# Substitutions in a minibinder against an IS116/IS110/IS902 transposase

Target sequence: MGKATAAVLPGIQAHVDWLTQQLTTLDHDLTITIRQSPVWKEQEDLLQSVPGVGPVMSRTVLADLPELGTLTRRQIAALVGVAPFNHDSGTWRGGRTCWGGRAPVRTALYMATLVATRCNPVIRQAYQALCARGKKRKVALVACMRKLLTILNAMLKHRTSWQEHLHSTL

Starting binder sequence: SSSEEEAQKQIAYIILTYMLKMLVENNIDLDDELFDQFLDFFFGDDEDNPGIKLLLKLYESGEIQKMMEELKKKQ

Here is the predicted structure of the unmutated complex.
């Protein structure tokens, strides 16, 4: 009857609000103040050195995932909601919401990873290898999201730009 | 269910726009395979989803291509 619809509408509205915010973040007027930071500019340049990562993805991450580069690989994956199967770790389960984790960042990461399968040799090869092993496309994509996220985390932590030969694993 | 249907269409349109901006930023053309992957990932197998129906109509009519061309001009 209508009860499930009523419970779903607030979640849908929150998702619409987040998506609308991400689109307006791409608007030059909304991000100008944040960009005046020298740290922001350096981090944006590092992130955008990655094939498949442009202004949309880098600005989303810097605005909505300030922890990037400051946490361990496991912690950052858990915070975004792309961690591998570890059901009993309490350290990455904090902050649960009705639609999970850091959903705005996860959505942007999904899109950036899908784009990267077309233009980033490292991500393309990882994706294709998983699909060739029989993994479903969604499963392969989530694994590539985790790979991309952990590379971005390491790049900001160590202040190094994209290095294709060092990221070519599996 | 009219207000929920319109919300689902709005979500689908916004997600598409976000994706198109990323494609344009990376000089990636949208093809049938990529569009299918996009739909599958964000909407799954919910073929009765009003948002999926909207996106399919926009794709089949060539409207998504027009949206991409407009985004390229604003680069």
């Amino acid at each position: 009857m209508g009860k499930a619809t009523a419970a779903v509408l607030p979640g849908i509205q929150a998702h619409v609000d987040w998506l609308t915010q991400q689109l307006t973040t791409l608007d030059h007027d909304l991000t100008i103040t944040i960009r005046q930071s020298p740290v922001w500019k350096e981090q944006e340049d590092l992130l955008q050195s990655v094939p498949g990562v442009g202004p949309v993805m880098s600005r989303t991450v810097l605005a909505d995932l300030p922890e990037l580069g400051t946490l361990t690989r496991r912690q950052i994956a858990a915070l975004v909601g792309v961690a591998p199967f570890n059901h009993d770790s309490g350290t990455w389960r904090g902050g649960r919401t009705c639609w999970g984790g850091r959903a705005p960042v996860r959505t942007a990461l999904y899109m950036a990873t899908l784009v990267a399968t077309r233009c980033n040799p490292v991500i393309r090869q990882a994706y294709q290898a998983l699909c060739a092993r029989g993994k479903k496309r969604k499963v392969a994509l989530v694994a590539c999201m985790r790979k991309l996220l952990t590379i971005l985390n390491a790049m900001l932590k160590h202040r190094t730009s994209w290095q294709e030969h060092l990221h070519s694993t599996l | 269910s009219s207000s929920e249907e319109e919300a689902q269409k709005q979500i689908a349109y916004i997600i598409l726009t976000y994706m198109l901006k990323m494609l344009v930023e990376n000089n990636i053309d949208l093809d049938d395979e990529l569009f299918d992957q996009f739909l599958d990932f964000f909407f799954g197998d919910d073929e009765d989803n009003p948002g999926i129906k909207l996106l399919l109509k926009l794709y089949e009519s060539g409207e998504i291509q027009k949206m991409m061309e407009e985004l390229k001009k604003k680069q």

The target was a bacterial transposase IS116/IS110/IS902 C-terminal domain-containing protein, possibly a single domain of it, and the binder had 75 residues. All structures and binding effects described here were predicted by computation, and none was measured in a laboratory.

The site was mostly helical. The binder's first helix ran along target Ile12, Val16, Leu19 and Leu23 toward Val56 and the loop around Gly52. Its first and second helices shared a hydrophobic patch formed by target Tyr110, Met111, Leu114 and Val115, bordered by the positively charged Arg118, Arg137 and Lys138. Each trial changed the best binder so far, called the incumbent, and was compared with it.

## Trial 1: Glu33Trp

The Glu33Trp variant showed a loss of predicted affinity. Glu33, in the binder's second helix, had only grazed target Arg118, whereas tryptophan lay against target Leu114, Arg118 and Tyr127. Binder Glu25 also reached target Gly54, but binder Ile11, Ile15 and Lys21 parted from target Ile12, Leu19 and Leu23, respectively. The new packing may not have repaid those losses and the removal of a negative charge near arginine. The change was discarded.

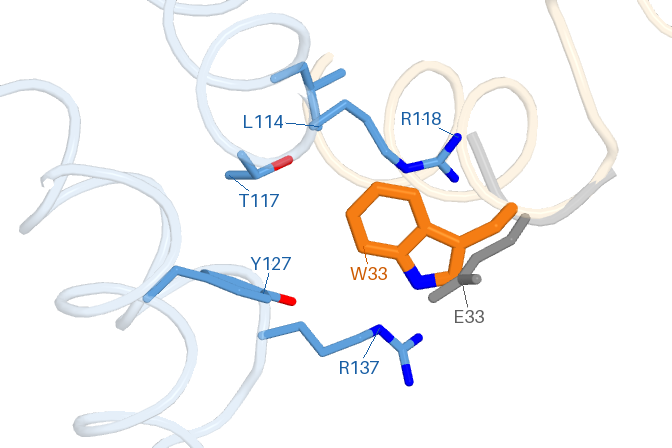
Glu33Trp near target Leu114, Arg118 and Tyr127, with the old side chain in gray, the new one in orange and target residues in blue. These views use one predicted model apiece and draw its polar contacts as dashes; the text goes by what most predictions agree on, which may be fewer bonds.

## Trial 2: Ile15Leu and Glu25Gln

Following Ile15Leu and Glu25Gln, both in the first helix, predicted binding was reduced. Leucine met target Leu19 and Met111 as isoleucine had. Glutamine preserved the packing against target Pro55 and Val56 and the hydrogen bond to the Val56 backbone. The contacts therefore did not explain the loss, and the starting design remained the incumbent.

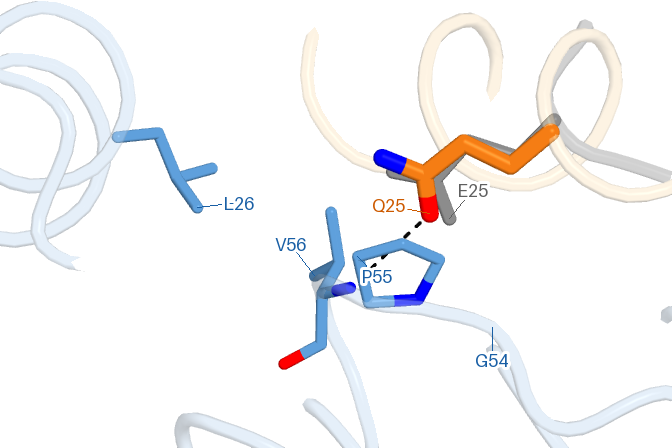
Glu25Gln beside target Gly54, Pro55 and Val56.

## Trial 3: Asp31Leu

Against the incumbent, Asp31Leu was predicted to bind far more weakly. Asp31, in the loop between the binder's first two helices, had formed a salt bridge with target Arg118. Leucine cannot pair with a charge, and the variant could not be placed reliably on the target. This suggested that the aspartate helped to anchor the binder, although it might also have shaped the loop. Asp31 was retained.

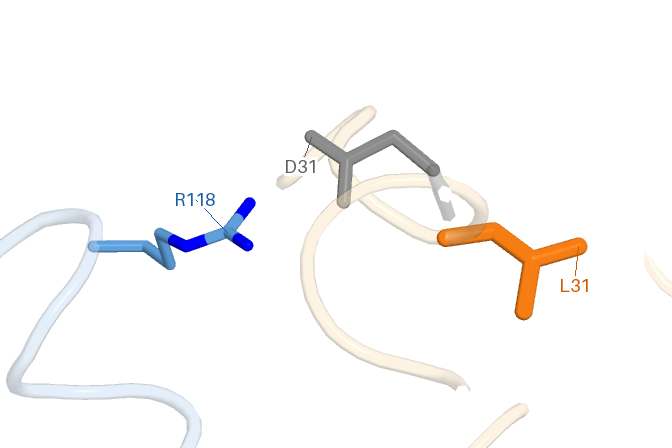
Asp31Leu near target Arg118, with the variant superimposed on the earlier pose.

## Trial 4: Glu25Leu and Leu34Phe

When Glu25Leu and Leu34Phe were introduced, modelled binding weakened greatly. Binder Glu25 had hydrogen-bonded to the backbone of target Val56, and Leu34, in the second helix, had rested against target Leu114 and Arg118. The variant yielded no dependable binding geometry. Loss of a polar group at 25 or crowding by a ring at 34 could have been responsible, and neither change was kept.

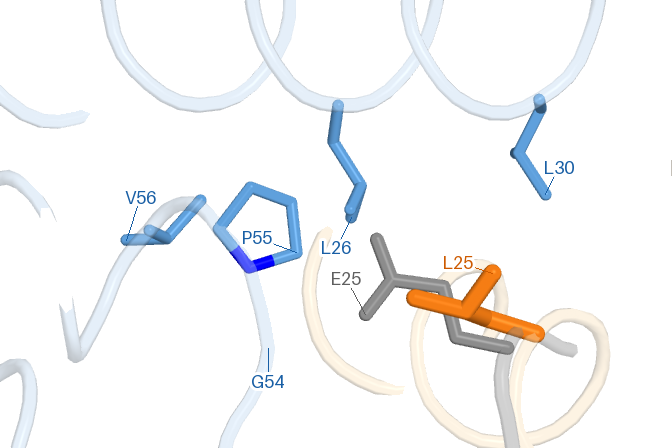
Glu25Leu with target Gly54, Pro55 and Val56.

## Trial 5: Ala7Arg and Glu25Phe

The variant carrying Ala7Arg and Glu25Phe lost predicted affinity. Ala7, early in the first helix, had brushed target Ile12, while arginine found no stable partner. Phe25 lay against target Gly54 and Pro55 but gave up the packing and hydrogen bond at Val56. The binder shifted, and its Tyr18 lost a hydrogen bond to target Thr60 and contact with Ala108. The target backbone here may prefer a polar partner, though the effect of Phe25 was not isolated. The incumbent stood.

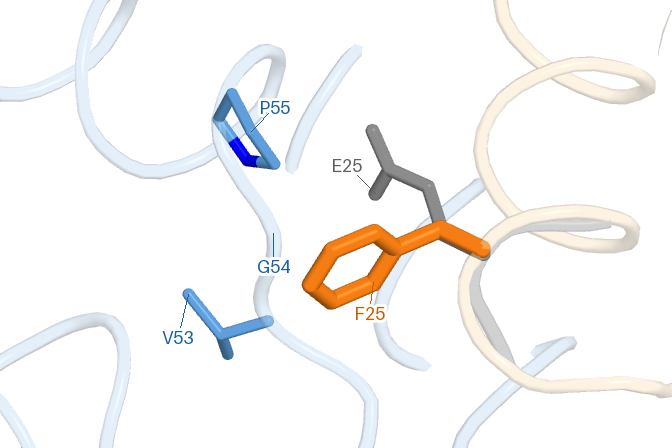
Glu25Phe near target Val53, Gly54 and Pro55.

## Trial 6: Tyr18Phe and Met22Leu

After Tyr18Phe and Met22Leu in the first helix, computed binding was reduced. Without the hydroxyl, residue 18 lost its hydrogen bond to target Thr60, and it also left Gln22. Leu22 still met target Val56 and Met111 but no longer reached Met57 or Ala108, plausibly because branched leucine extends less far than flexible methionine. Either change could have caused the decline, and both were dropped.

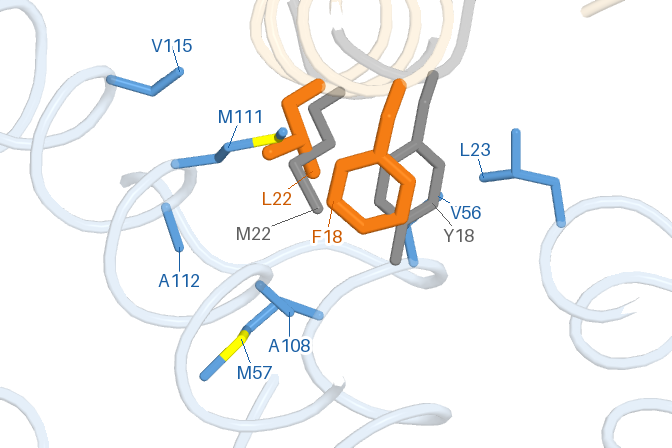
Tyr18Phe and Met22Leu among target Leu23, Val56, Met57, Ala108 and Met111.

## Trial 7: Gln37Ser

Compared with the incumbent, Gln37Ser gave weaker predicted binding. Gln37, in the second helix, had lain against target Leu114 and Arg137 and hydrogen-bonded to Tyr127. Serine instead hydrogen-bonded to target Arg137 and made a backbone hydrogen bond with Tyr110, but supplied no packing. Binder Asp36 lost its salt bridge to target Arg137, and binder Ile15 and Met19 left target Leu19 and Leu114, respectively. Serine was probably too small for this space and was not adopted.

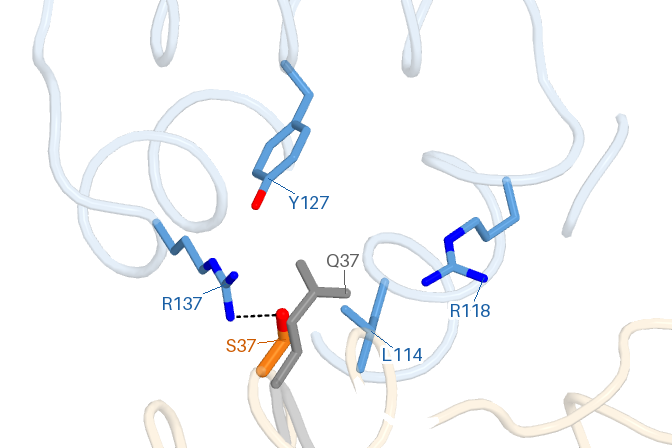
Gln37Ser with target Leu114, Tyr127 and Arg137.

## Trial 8: Gln10Glu and Gln37Lys

With Gln10Glu and Gln37Lys introduced, binding was predicted to weaken. Residue 10, in the first helix, made only glancing contact with target Val16 in either form. Lys37 lay along target Leu114 and Tyr127 and made a backbone hydrogen bond with Tyr110, but brought its positive charge close to target Arg118. Binder Thr17 also lost contact with target Leu23. Charge repulsion was a plausible cause, although the changes were not separated. Neither was carried forward.

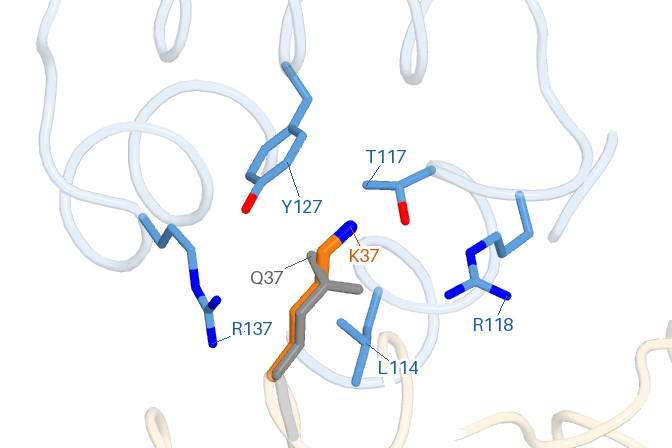
Gln37Lys near target Leu114, Arg118 and Tyr127.

## Trial 9: Met19Phe

The Met19Phe variant showed a large gain in predicted affinity. Met19, in the first helix, had contacted target Leu114 and Val115, whereas phenylalanine sat against Met111 and Leu114. Binder Ile15 lost its packing with target Met111, and binder Glu25 gained contact with target Gly54. The broad, rigid ring probably fitted the hydrophobic patch better than a flexible chain did. As the only change, Met19Phe accounted for the gain, and this variant became the incumbent.

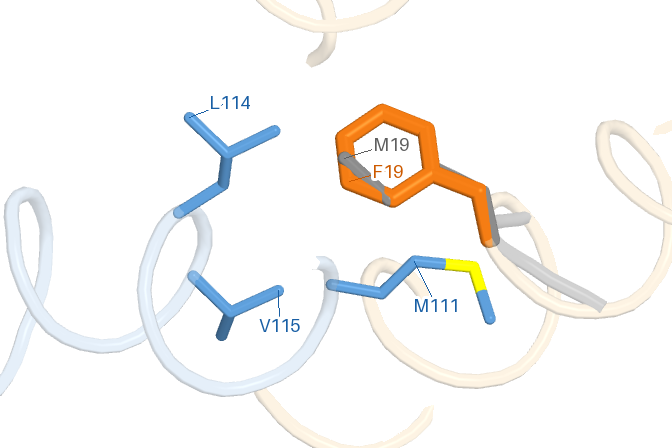
Met19Phe beside target Met111, Leu114 and Val115.

## Trial 10: Gln37Leu and Asp40Glu

Following Gln37Leu and Asp40Glu in the second helix, predicted binding was enhanced. Leucine gave up the hydrogen bond to target Tyr127, kept the packing with Leu114 and Arg137, and added contact with Leu141 and a backbone hydrogen bond with Tyr110. Residue 40 moved its salt bridge from target Lys138 to Arg137.

Serine and lysine at 37 had also made that backbone bond, so uncharged, nonpolar bulk seemed a likelier advantage of leucine. Its share could not be separated from that of Glu40, and both changes joined Phe19 in the incumbent.

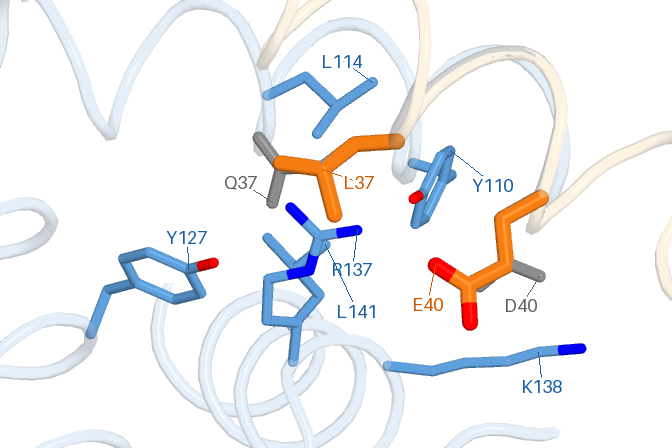
Gln37Leu and Asp40Glu with target Tyr110, Leu114, Arg137, Lys138 and Leu141.

## Trial 11: Lys74Tyr

Lys74Tyr and the incumbent were about equivalent in predicted binding. Neither side chain at this position in the fourth helix made lasting contact with the target. The pose shifted, with binder Tyr13 and Leu54 taking over target Val16 and Ile12, respectively, from binder Ile11. These exchanges may have balanced out, and the incumbent was kept.

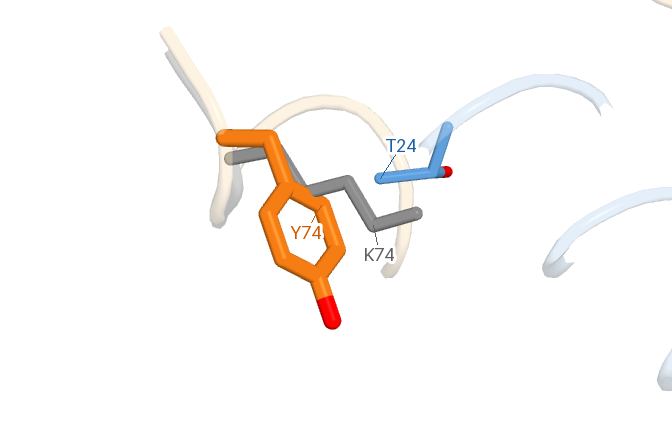
Lys74Tyr shown with target Thr24.

## Trial 12: Thr17Met and Phe42Asn

When Thr17Met and Phe42Asn were introduced, computed binding weakened. In the first helix, Met17 only skimmed target Leu23, against which threonine had packed. In the second, Phe42 had covered target Thr107, Tyr110 and Met111, while asparagine retained only Tyr110, adding a hydrogen bond to it. Binder Phe41 reached target Val142, but binder Leu37 lost its backbone bond with target Tyr110 and its contact with Leu141. A small amide was probably a poor substitute for a ring on this nonpolar surface, though Met17 may have contributed. Both changes were discarded.

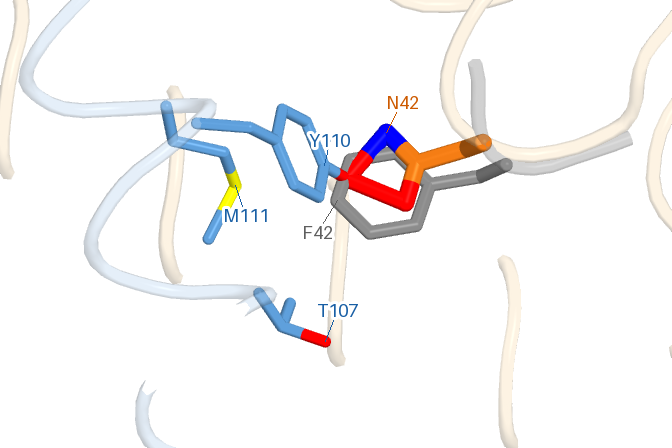
Phe42Asn beside target Thr107, Tyr110 and Met111.

## Trial 13: Glu33Trp and Leu34Gln

The variant with Glu33Trp and Leu34Gln suffered a large loss of predicted affinity. In the incumbent, Glu33 formed a salt bridge with target Arg118, and Leu34 lay against target Leu114 and Arg118. The variant adopted a different pose, with Trp33 against target Leu114, Arg137, Lys138 and Leu141, and Gln34 making a backbone hydrogen bond with target Tyr110. As in the first trial, added tryptophan packing did not bring a better design. Losing the hold on Arg118 may have displaced the binder, and the incumbent stood.

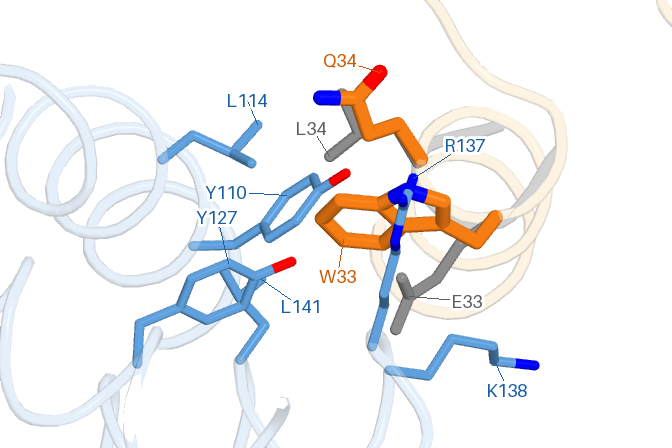
Glu33Trp and Leu34Gln with target Tyr110, Leu114, Arg137, Lys138 and Leu141.

## Trial 14: Ile15Arg and Phe41Tyr

After Ile15Arg and Phe41Tyr, modelled binding was enhanced. Ile15, in the first helix, had by then only marginal contact with target Leu19 and Met111, and arginine merely grazed Met111. In the second helix, residue 41 stayed against target Tyr110 but exchanged Met145 for Thr107, a polar neighbor that may suit tyrosine.

The binder shifted, bringing its Leu23 onto target Val115 and its Asn26 onto target Cys119. Binder Ile11 left target Ile12 and Val16, and binder Tyr18 left target Met111. The gain may have reflected this reseating and could not be assigned to either change. Both entered the incumbent.

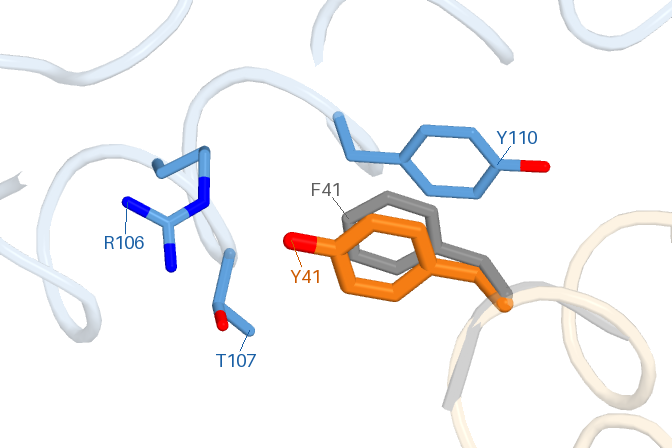
Phe41Tyr near target Arg106, Thr107 and Tyr110.

## Trial 15: Lys9Leu and Asn26Tyr

Relative to the incumbent, Lys9Leu with Asn26Tyr gave far weaker predicted binding. Both positions lay in the first helix, and residue 9 contacted target Ile12 before and after. Tyr26 kept asparagine's packing with target Gly52, Val115 and Cys119 and its hydrogen bond to the Gly52 backbone, adding contact with Pro51 and a bond to the Val53 backbone. Binder Ile28 reached target Val115, and binder Tyr41 hydrogen-bonded to target Thr107.

However, binder Lys21 left target Val56, and binder Met22 left target Met57 and Ala108. The larger ring may have propped the helix away from this surface, although it was not tested alone. Neither change was kept.

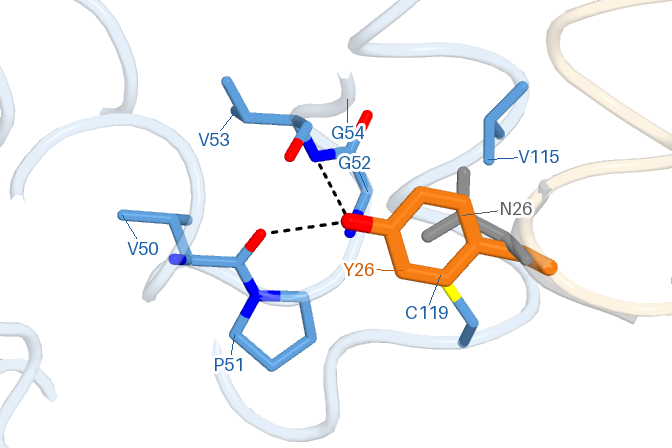
Asn26Tyr among target Pro51, Gly52, Val53, Val115 and Cys119.

## Combined changes: Ile15Arg, Met19Phe, Gln37Leu, Asp40Glu and Phe41Tyr

The best design overall came from trial 14 and carried these five changes. It was predicted to bind far better than the starting design, and its interface was modelled with confidence.

Final binder sequence: SSSEEEAQKQIAYIRLTYFLKMLVENNIDLDDELFDLFLEYFFGDDEDNPGIKLLLKLYESGEIQKMMEELKKKQ

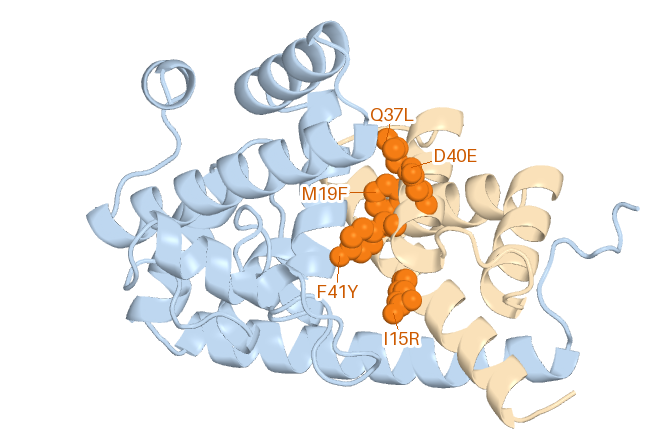
The final complex, with the target in pale blue, the binder in pale orange and the side chains that differ from the start as orange spheres.

## What the predictions favored

The predictions favored nonpolar side chains over target Tyr110, Met111, Leu114 and Val115. The clearest evidence was for phenylalanine at binder position 19. Binder Met22, Leu23, Leu34, Leu37, Phe38, Tyr41 and Phe42 completed this surface, though their support came from paired changes or modelled contacts alone. Binder Arg15 and Glu40 arrived in favorable pairs but were not among the final interface contacts.

Around this center, the predictions favored acidic residues at binder positions 31 and 33, facing target Arg118. They also favored keeping binder Glu25 and Asn26, polar residues that hydrogen-bonded to the target backbone at Val56 and Gly52.

Single changes argued against leucine at 31, tryptophan at 33 and a residue as small as serine at 37. Paired changes argued, less directly, against positive charge at 37, polar residues at 34 or 42, shortening Met22, replacing Glu25 and placing a large ring at 26. Added bulk was disfavored where its new contacts came at the expense of the acidic partners of target Arg118 or the packing of binder Met22.